A binder for this site on a DinB-like domain-containing protein from unclassified Chloroflexota faces mixed chemistry. A loop rich in serine and proline lies beside a helical surface where leucines sit among acidic side chains, so one face must accommodate both nonpolar patches and groups that need polar partners. The structures and binding outcomes here are all computer predictions, judged from the modelled interface rather than measured.

Target sequence: MAAPEIEAFRGRLLRELDRITKTLDGLDEEAVNWKPKSPSANSLLVLATHALGAAEEHVVRQVGGKPITRSRDSEFAATGAATLVGQRAEEVKRRITDTLNGFDPARLGEARESPFGERTVRDWLVHAVAHASEHAGQAELTRDLWRARTSG

Starting binder, a 93-residue minibinder: GLTPEEEERVREFERLVRGAVDSGVSDDEVREAVEEFFGERVTDEEVREFRFAARQVRRHADSSLARELLELAALGELTVAVFIRAGRKMEQM

Computed backbone of the complex, before any changes:
Amino acid sequence: MAAPEIEAFRGRLLRELDRITKTLDGLDEEAVNWKPKSPSANSLLVLATHALGAAEEHVVRQVGGKPITRSRDSEFAATGAATLVGQRAEEVKRRITDTLNGFDPARLGEARESPFGERTVRDWLVHAVAHASEHAGQAELTRDLWRARTSG
Amino acid sequence: GLTPEEEERVREFERLVRGAVDSGVSDDEVREAVEEFFGERVTDEEVREFRFAARQVRRHADSSLARELLELAALGELTVAVFIRAGRKMEQM
Repeated sequence: MAAPEIEAFRGRLLRELDRITKTLDGLDEEAVNWKPKSPSANSLLVLATHALGAAEEHVVRQVGGKPITRSRDSEFAATGAATLVGQRAEEVKRRITDTLNGFDPARLGEARESPFGERTVRDWLVHAVAHASEHAGQAELTRDLWRARTSG
Repeated sequence: GLTPEEEERVREFERLVRGAVDSGVSDDEVREAVEEFFGERVTDEEVREFRFAARQVRRHADSSLARELLELAALGELTVAVFIRAGRKMEQM
């Protein structure tokens, strides 16, 4: 069991990832690949794929120092069926939990390299939660827009 | 991207959002601006909900979600109801 502060970060991050993957429930391939007209918009499949890849990067690699395999470009090019998203989500959540289980809270202040300036471990965890939460909001918006399109 | 005309509508909606957050702007003033921008009639409750959602958009102005909402509004792809719902969810961020 992780220390209380670590568990708070883990619990919130996993809830945000679940918010994202839940938006795919019950949708067919057309729905998961549909995107709004906005230049900033992404499909539900892209949002889920990217959010999972980013969460693994932020926690497993940056906090835990463990290698990952990731292609950000591939995430934003995701298309097709969402049939493997659930399995991928469970694997990412497992790796996050393994990384944070027993993580010494005294290490939250440790420095990590970042292309955006100096970041501590705590800063990476805050960023991971914020990033997942933002994409959860976008996923829910995209699902709401799809519903409006198909019921009108 | 957006055309220059669409970018101006983004700025127009940003001004509407900023006005909706300003406690010096009345509910009636907000209603008039919202109804004019969206082309929808809105209830007193929807005005209050719009103001709450506008506060969330302002709190998270740097987010890609806030930018997406502004773009959708400028493109005529957003209803007041969808904006309100999105803003309520942004509170969780």

Each variant is made from the running best and compared with it. All substitutions are in the binder.

## Variant 1: F13Y+Q92R

F13, in helix 1, has no steady target contact. Q92, in helix 5, hydrogen-bonds to target R19 and makes a backbone hydrogen bond with target R12. The variant ranks worse. R92 keeps the backbone bond but brings a positive charge near R19, so repulsion plausibly replaces a favorable interaction. Y13 stays off the interface.

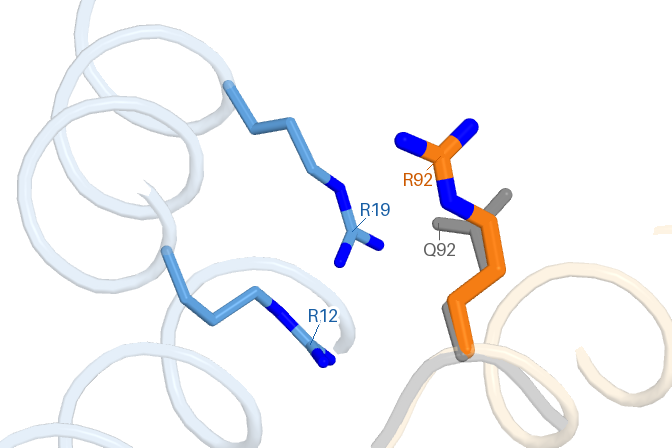
Q92R beside target R12 and R19, with the old side chain gray, the new one orange and target residues blue. These views use one predicted model apiece and draw its polar contacts as dashes; the text counts only contacts that most of the models share.

## Variant 2: L75K+E77I+R85K

L75 and the loop residue E77 both rest against target K37, with E77 forming a salt bridge. R85 pairs with target D144. Together the substitutions are predicted to diminish binding sharply, and no reliable complex emerges. Removing K37's acidic partner while adding a lysine nearby is a likely liability.

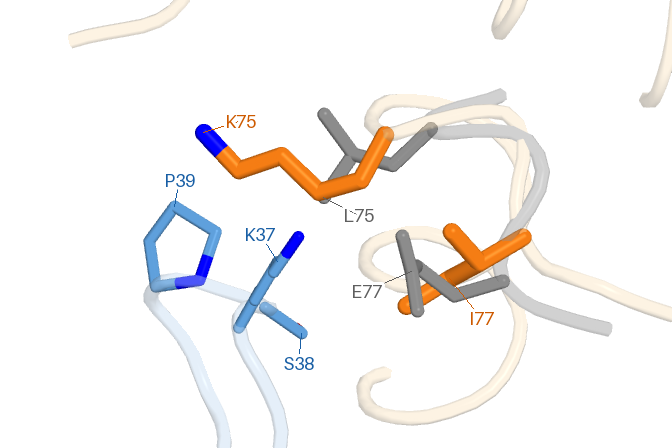
E77I and L75K, overlaid on the earlier pose, near target K37, S38 and P39.

## Variant 3: L65D+E68Q+K89A

In helix 4, L65 lies on target G137 and Q138, while E68 contacts target A41 and L141 and hydrogen-bonds to Q138. K89 forms a salt bridge with target E140. This combination ranks far worse, with no dependable placement. Aspartate may be costly to bury near target E134, and alanine cannot pair with E140.

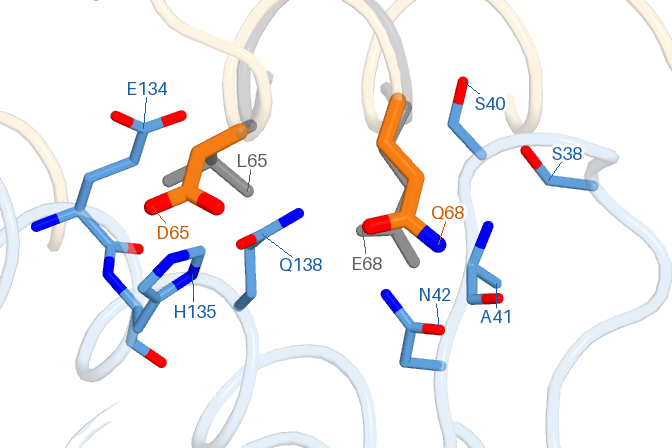
E68Q and L65D, overlaid on the earlier pose, near target S40, A41, E134 and Q138.

## Variant 4: R18E+L65E+R85K

R18 makes no lasting target contact, L65 covers target G137 and Q138, and R85 bridges to target D144. Predicted binding is greatly diminished, and the model cannot settle on a complex. An acid at 65 is again suspect, although R85K also recurs from variant 2.

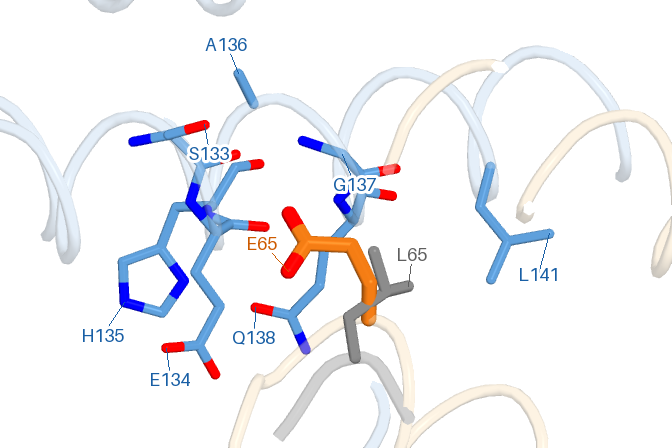
L65E, overlaid on the earlier pose, beside target E134, G137, Q138 and L141.

## Variant 5: L2M+S63T

Both positions are in loops, L2 against target P39 and S63 against target E134. The pair is predicted to boost binding and becomes the running best. M2 and T63 keep the same partners, so the contacts do not explain the gain.

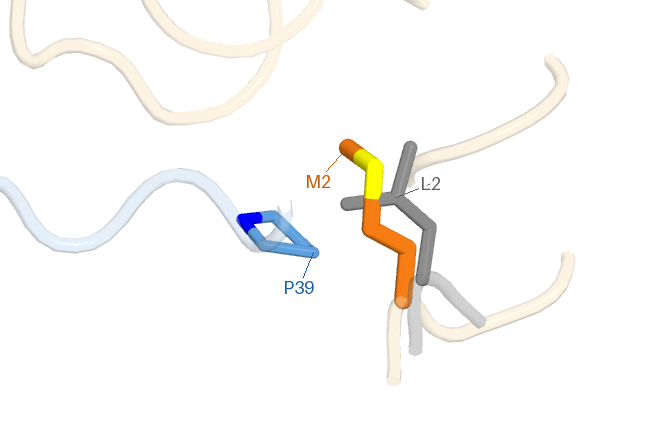
L2M next to target P39.

## Variant 6: S64T+L65Y

S64 hydrogen-bonds to target E134 and Q138, and L65 sits on target G137 and Q138. Each also makes a backbone hydrogen bond with E134. The result ranks worse. Only the backbone bonds survive, and Y65 spreads onto target E134 and L141 as binder E68 and L72 lose contact with L141. The ring may crowd out its neighbors.

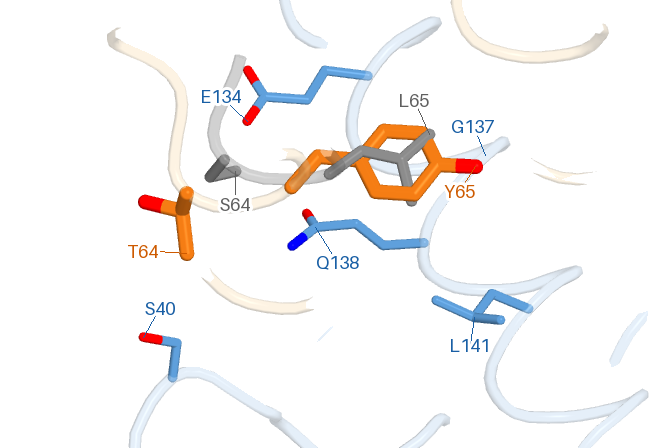
L65Y and S64T with target E134, G137, Q138 and L141.

## Variant 7: L69A+L72I+K89Y

L69 and L72 share target L141, and L72 also reaches target S38 and L145. In the running best, K89 lies against target E140 and pairs with D144. The substitutions are predicted to diminish binding greatly. A69 hardly reaches L141, and I72 leaves it, touching target P36 and L145. Y89 contacts L141 and hydrogen-bonds to D144, but apparently cannot make up for the lost leucine packing and charge pairing.

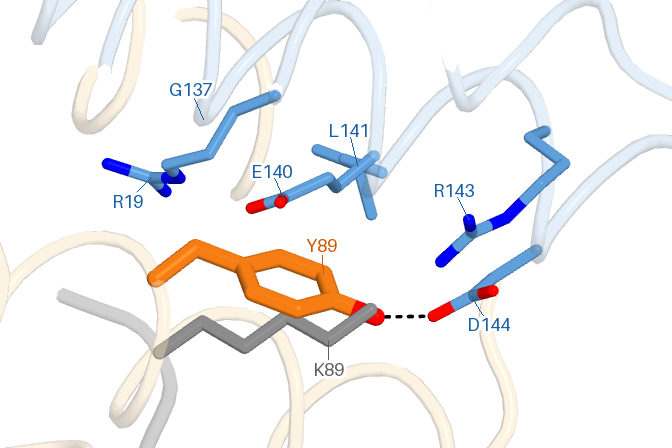
K89Y among target G137, E140, L141 and D144.

## Variant 8: Q56F+S64N+E68I

Q56, in helix 3, has no steady target contact. S64 hydrogen-bonds to target E134 and Q138, and E68 bonds to Q138 while lying against target A41 and L141. This variant ranks far better and becomes the running best. N64 hydrogen-bonds to the backbone of target S40, I68 nestles against S40, A41 and Q138, and F56 stays off the interface. A firmer hold on the loop and one less partly buried acid probably help, though the contributions cannot be separated.

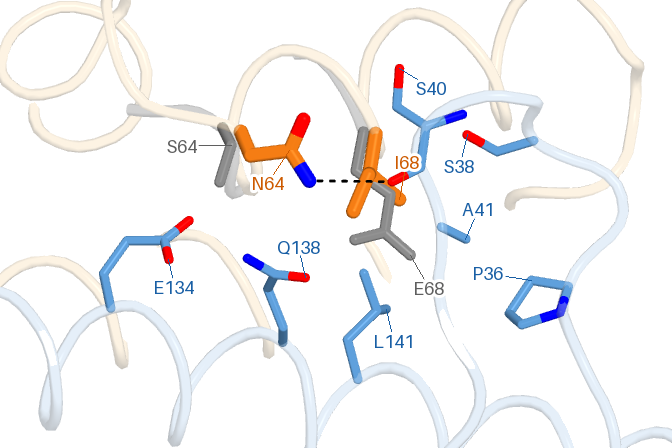
E68I and S64N with target S40, A41, E134 and Q138.

## Variant 9: E45R+N64S+L65F

E45 lies away from the interface, N64 holds the backbone of target S40, and L65 contacts target E134, G137 and Q138. A large drop in binding is predicted. S64 trades the S40 bond for its former ones to E134 and Q138. F65 extends to target L141 while binder L69 loses it, suggesting crowding like that seen with tyrosine.

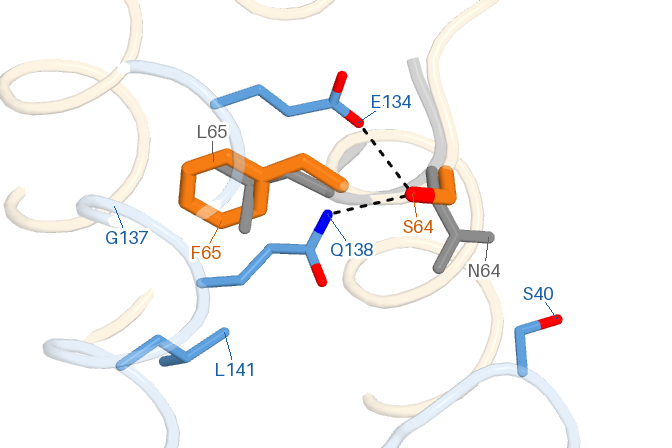
L65F and N64S with target S40, E134, Q138 and L141.

## Variant 10: E77Y+R85N+M93Y

E77 and R85 form salt bridges with target K37 and D144, and the terminal M93 touches target S133 and E134. The variant ranks far worse and has no trustworthy docked structure. Losing both charge pairs is a reasonable explanation, though the bulkier Y93 may contribute.

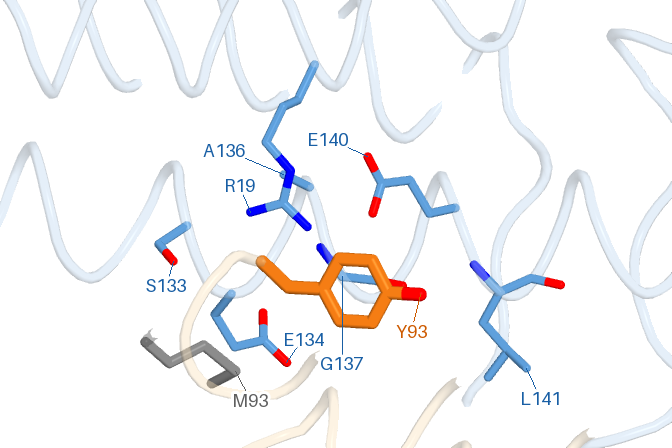
M93Y, overlaid on the earlier pose, near target S133, E134 and G137.

## Variant 11: L69W+E71F+L72I

L69 contacts target L141, and L72 contacts target S38 and L145. E71 hydrogen-bonds to target S38 and S40, including the S40 backbone. These changes are predicted to diminish binding severely, leaving the binder's position uncertain. Phenylalanine cannot supply those bonds, and tryptophan may be too large at 69.

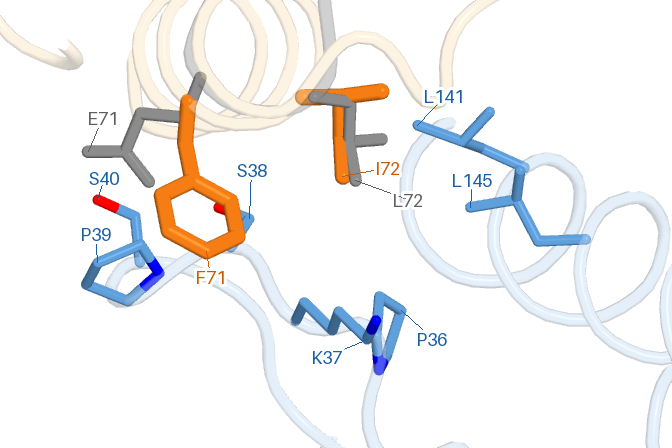
E71F and L72I, overlaid on the earlier pose, near target S38, P39, S40 and L145.

## Variant 12: T43S+V82Q+K89N

T43 is in a loop off the interface, V82 grazes target L141 and L145, and K89 forms a salt bridge with target E140. The trio ranks better and is carried forward. N89 hydrogen-bonds to E140, Q82 only brushes target L145 and A148, and binder Q92 now leans on target R19. A neutral partner seems sufficient for E140, but the source of the gain is unclear.

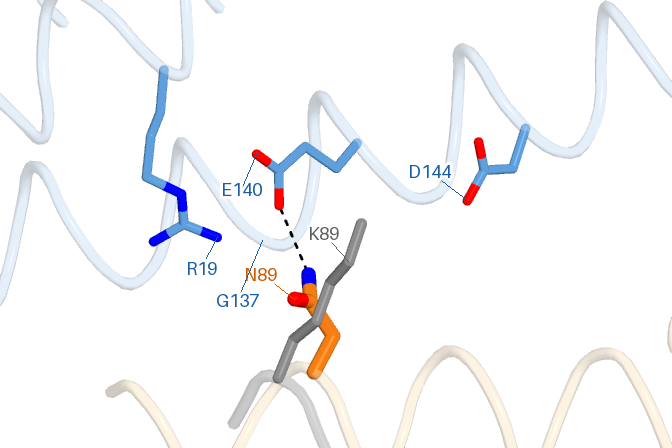
K89N with target R19, G137, E140 and D144.

## Variant 13: N64E+R67A+L69F

N64 bonds to the backbone of target S40, R67 skims S40, and L69 rests on target L141. The variant ranks far worse. A67 and F69 keep similar contacts. E64 gains a hydrogen bond to target Q138 but loses S40 and sits near the negative charge of target E134, a likely penalty.

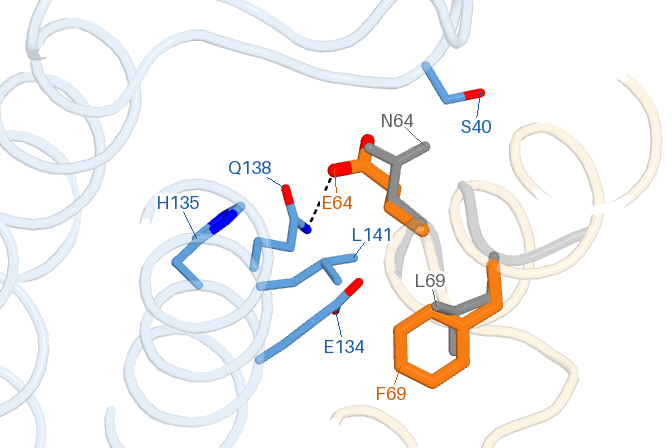
N64E and L69F with target S40, E134, Q138 and L141.

## Variant 14: L65F+I68Q+N89Y

L65 covers target E134, G137 and Q138, I68 fits against target S40, A41 and Q138, and N89 bonds to target E140. Binding is predicted to diminish greatly. Q68 exchanges its packing for a hydrogen bond to Q138, and Y89 bonds to target D144 instead of E140. Both rings reach target L141, which binder L69 again loses. Binder N64 and E71 each give up a bond to the target loop, suggesting that the helix is unseated.

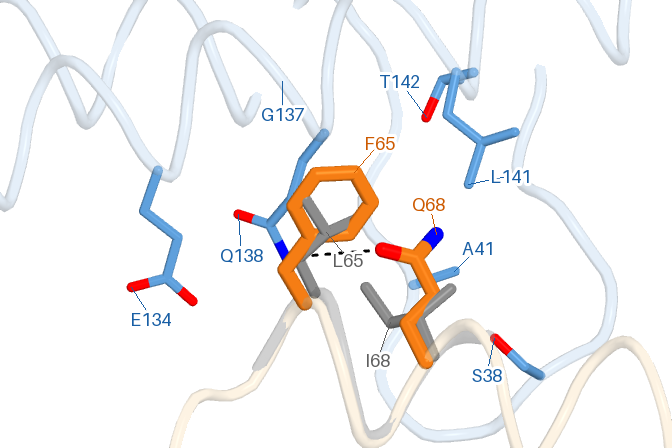
L65F and I68Q with target A41, E134, Q138 and L141.

## Variant 15: E71D+L75I+N89Y

E71 hydrogen-bonds to target S38 and S40, L75 lightly touches target K37 through P39, and N89 bonds to target E140. This set ranks far worse. D71 keeps S38 but seems too short to reach S40. I75 settles against K37, while Y89 lies on target G137 and L141 without the E140 bond. The lost hydrogen bonds probably outweigh the added packing.

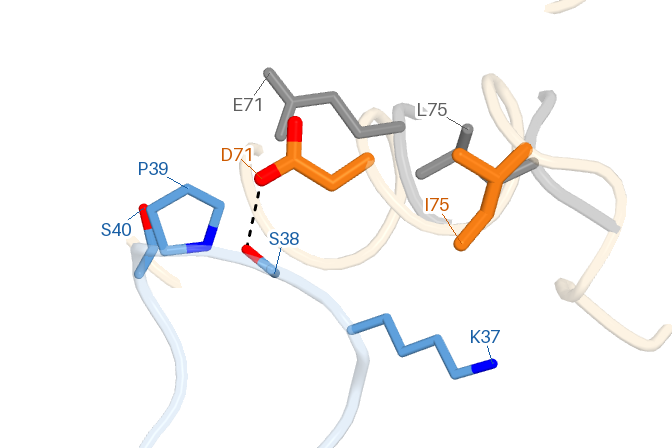
E71D and L75I, with the old binder overlaid on the new pose, beside target K37, S38, P39 and S40.

## What the target wants

The best design overall is variant 12, which carries L2M+T43S+Q56F+S63T+S64N+E68I+V82Q+K89N. It ranks far better than the start, and its interface is predicted with confidence.

Final sequence: GMTPEEEERVREFERLVRGAVDSGVSDDEVREAVEEFFGERVSDEEVREFRFAARFVRRHADTNLARILLELAALGELTVAQFIRAGRNMEQM

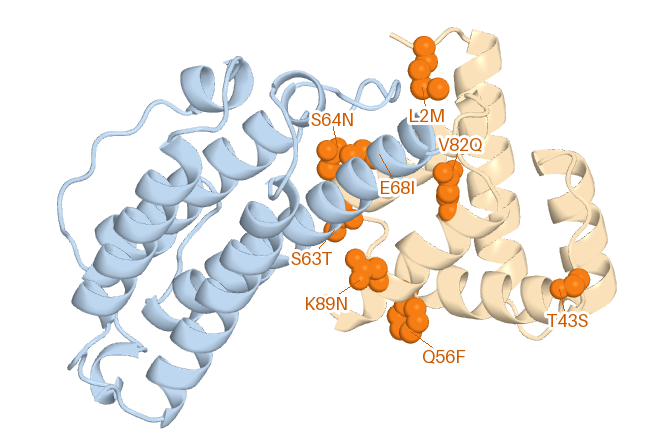
The final complex, with the target pale blue, the binder pale orange and side chains that differ from the start as orange spheres.

Because substitutions came in groups, preferences at single positions are inferences. The predictions favor a helix 4 that spans the target's loop and helix with medium-sized aliphatic side chains: L65 over G137 and Q138, I68 against A41, L69 on L141 and L72 beside S38. They also favor hydrogen bonds to the target's S38–S40 stretch, from asparagine at 64 and the full reach of glutamate at 71.

Around that core, the favored binder pairs E77 with target K37 and R85 with target D144, and offers neutral amides, N89 and Q92, to target E140 and R19. The predictions argue against acids at 64 or 65, arginine at 92, a much smaller side chain at 69, and aromatic rings at 65, 69, 71 or 89, even where a ring touches more of the target.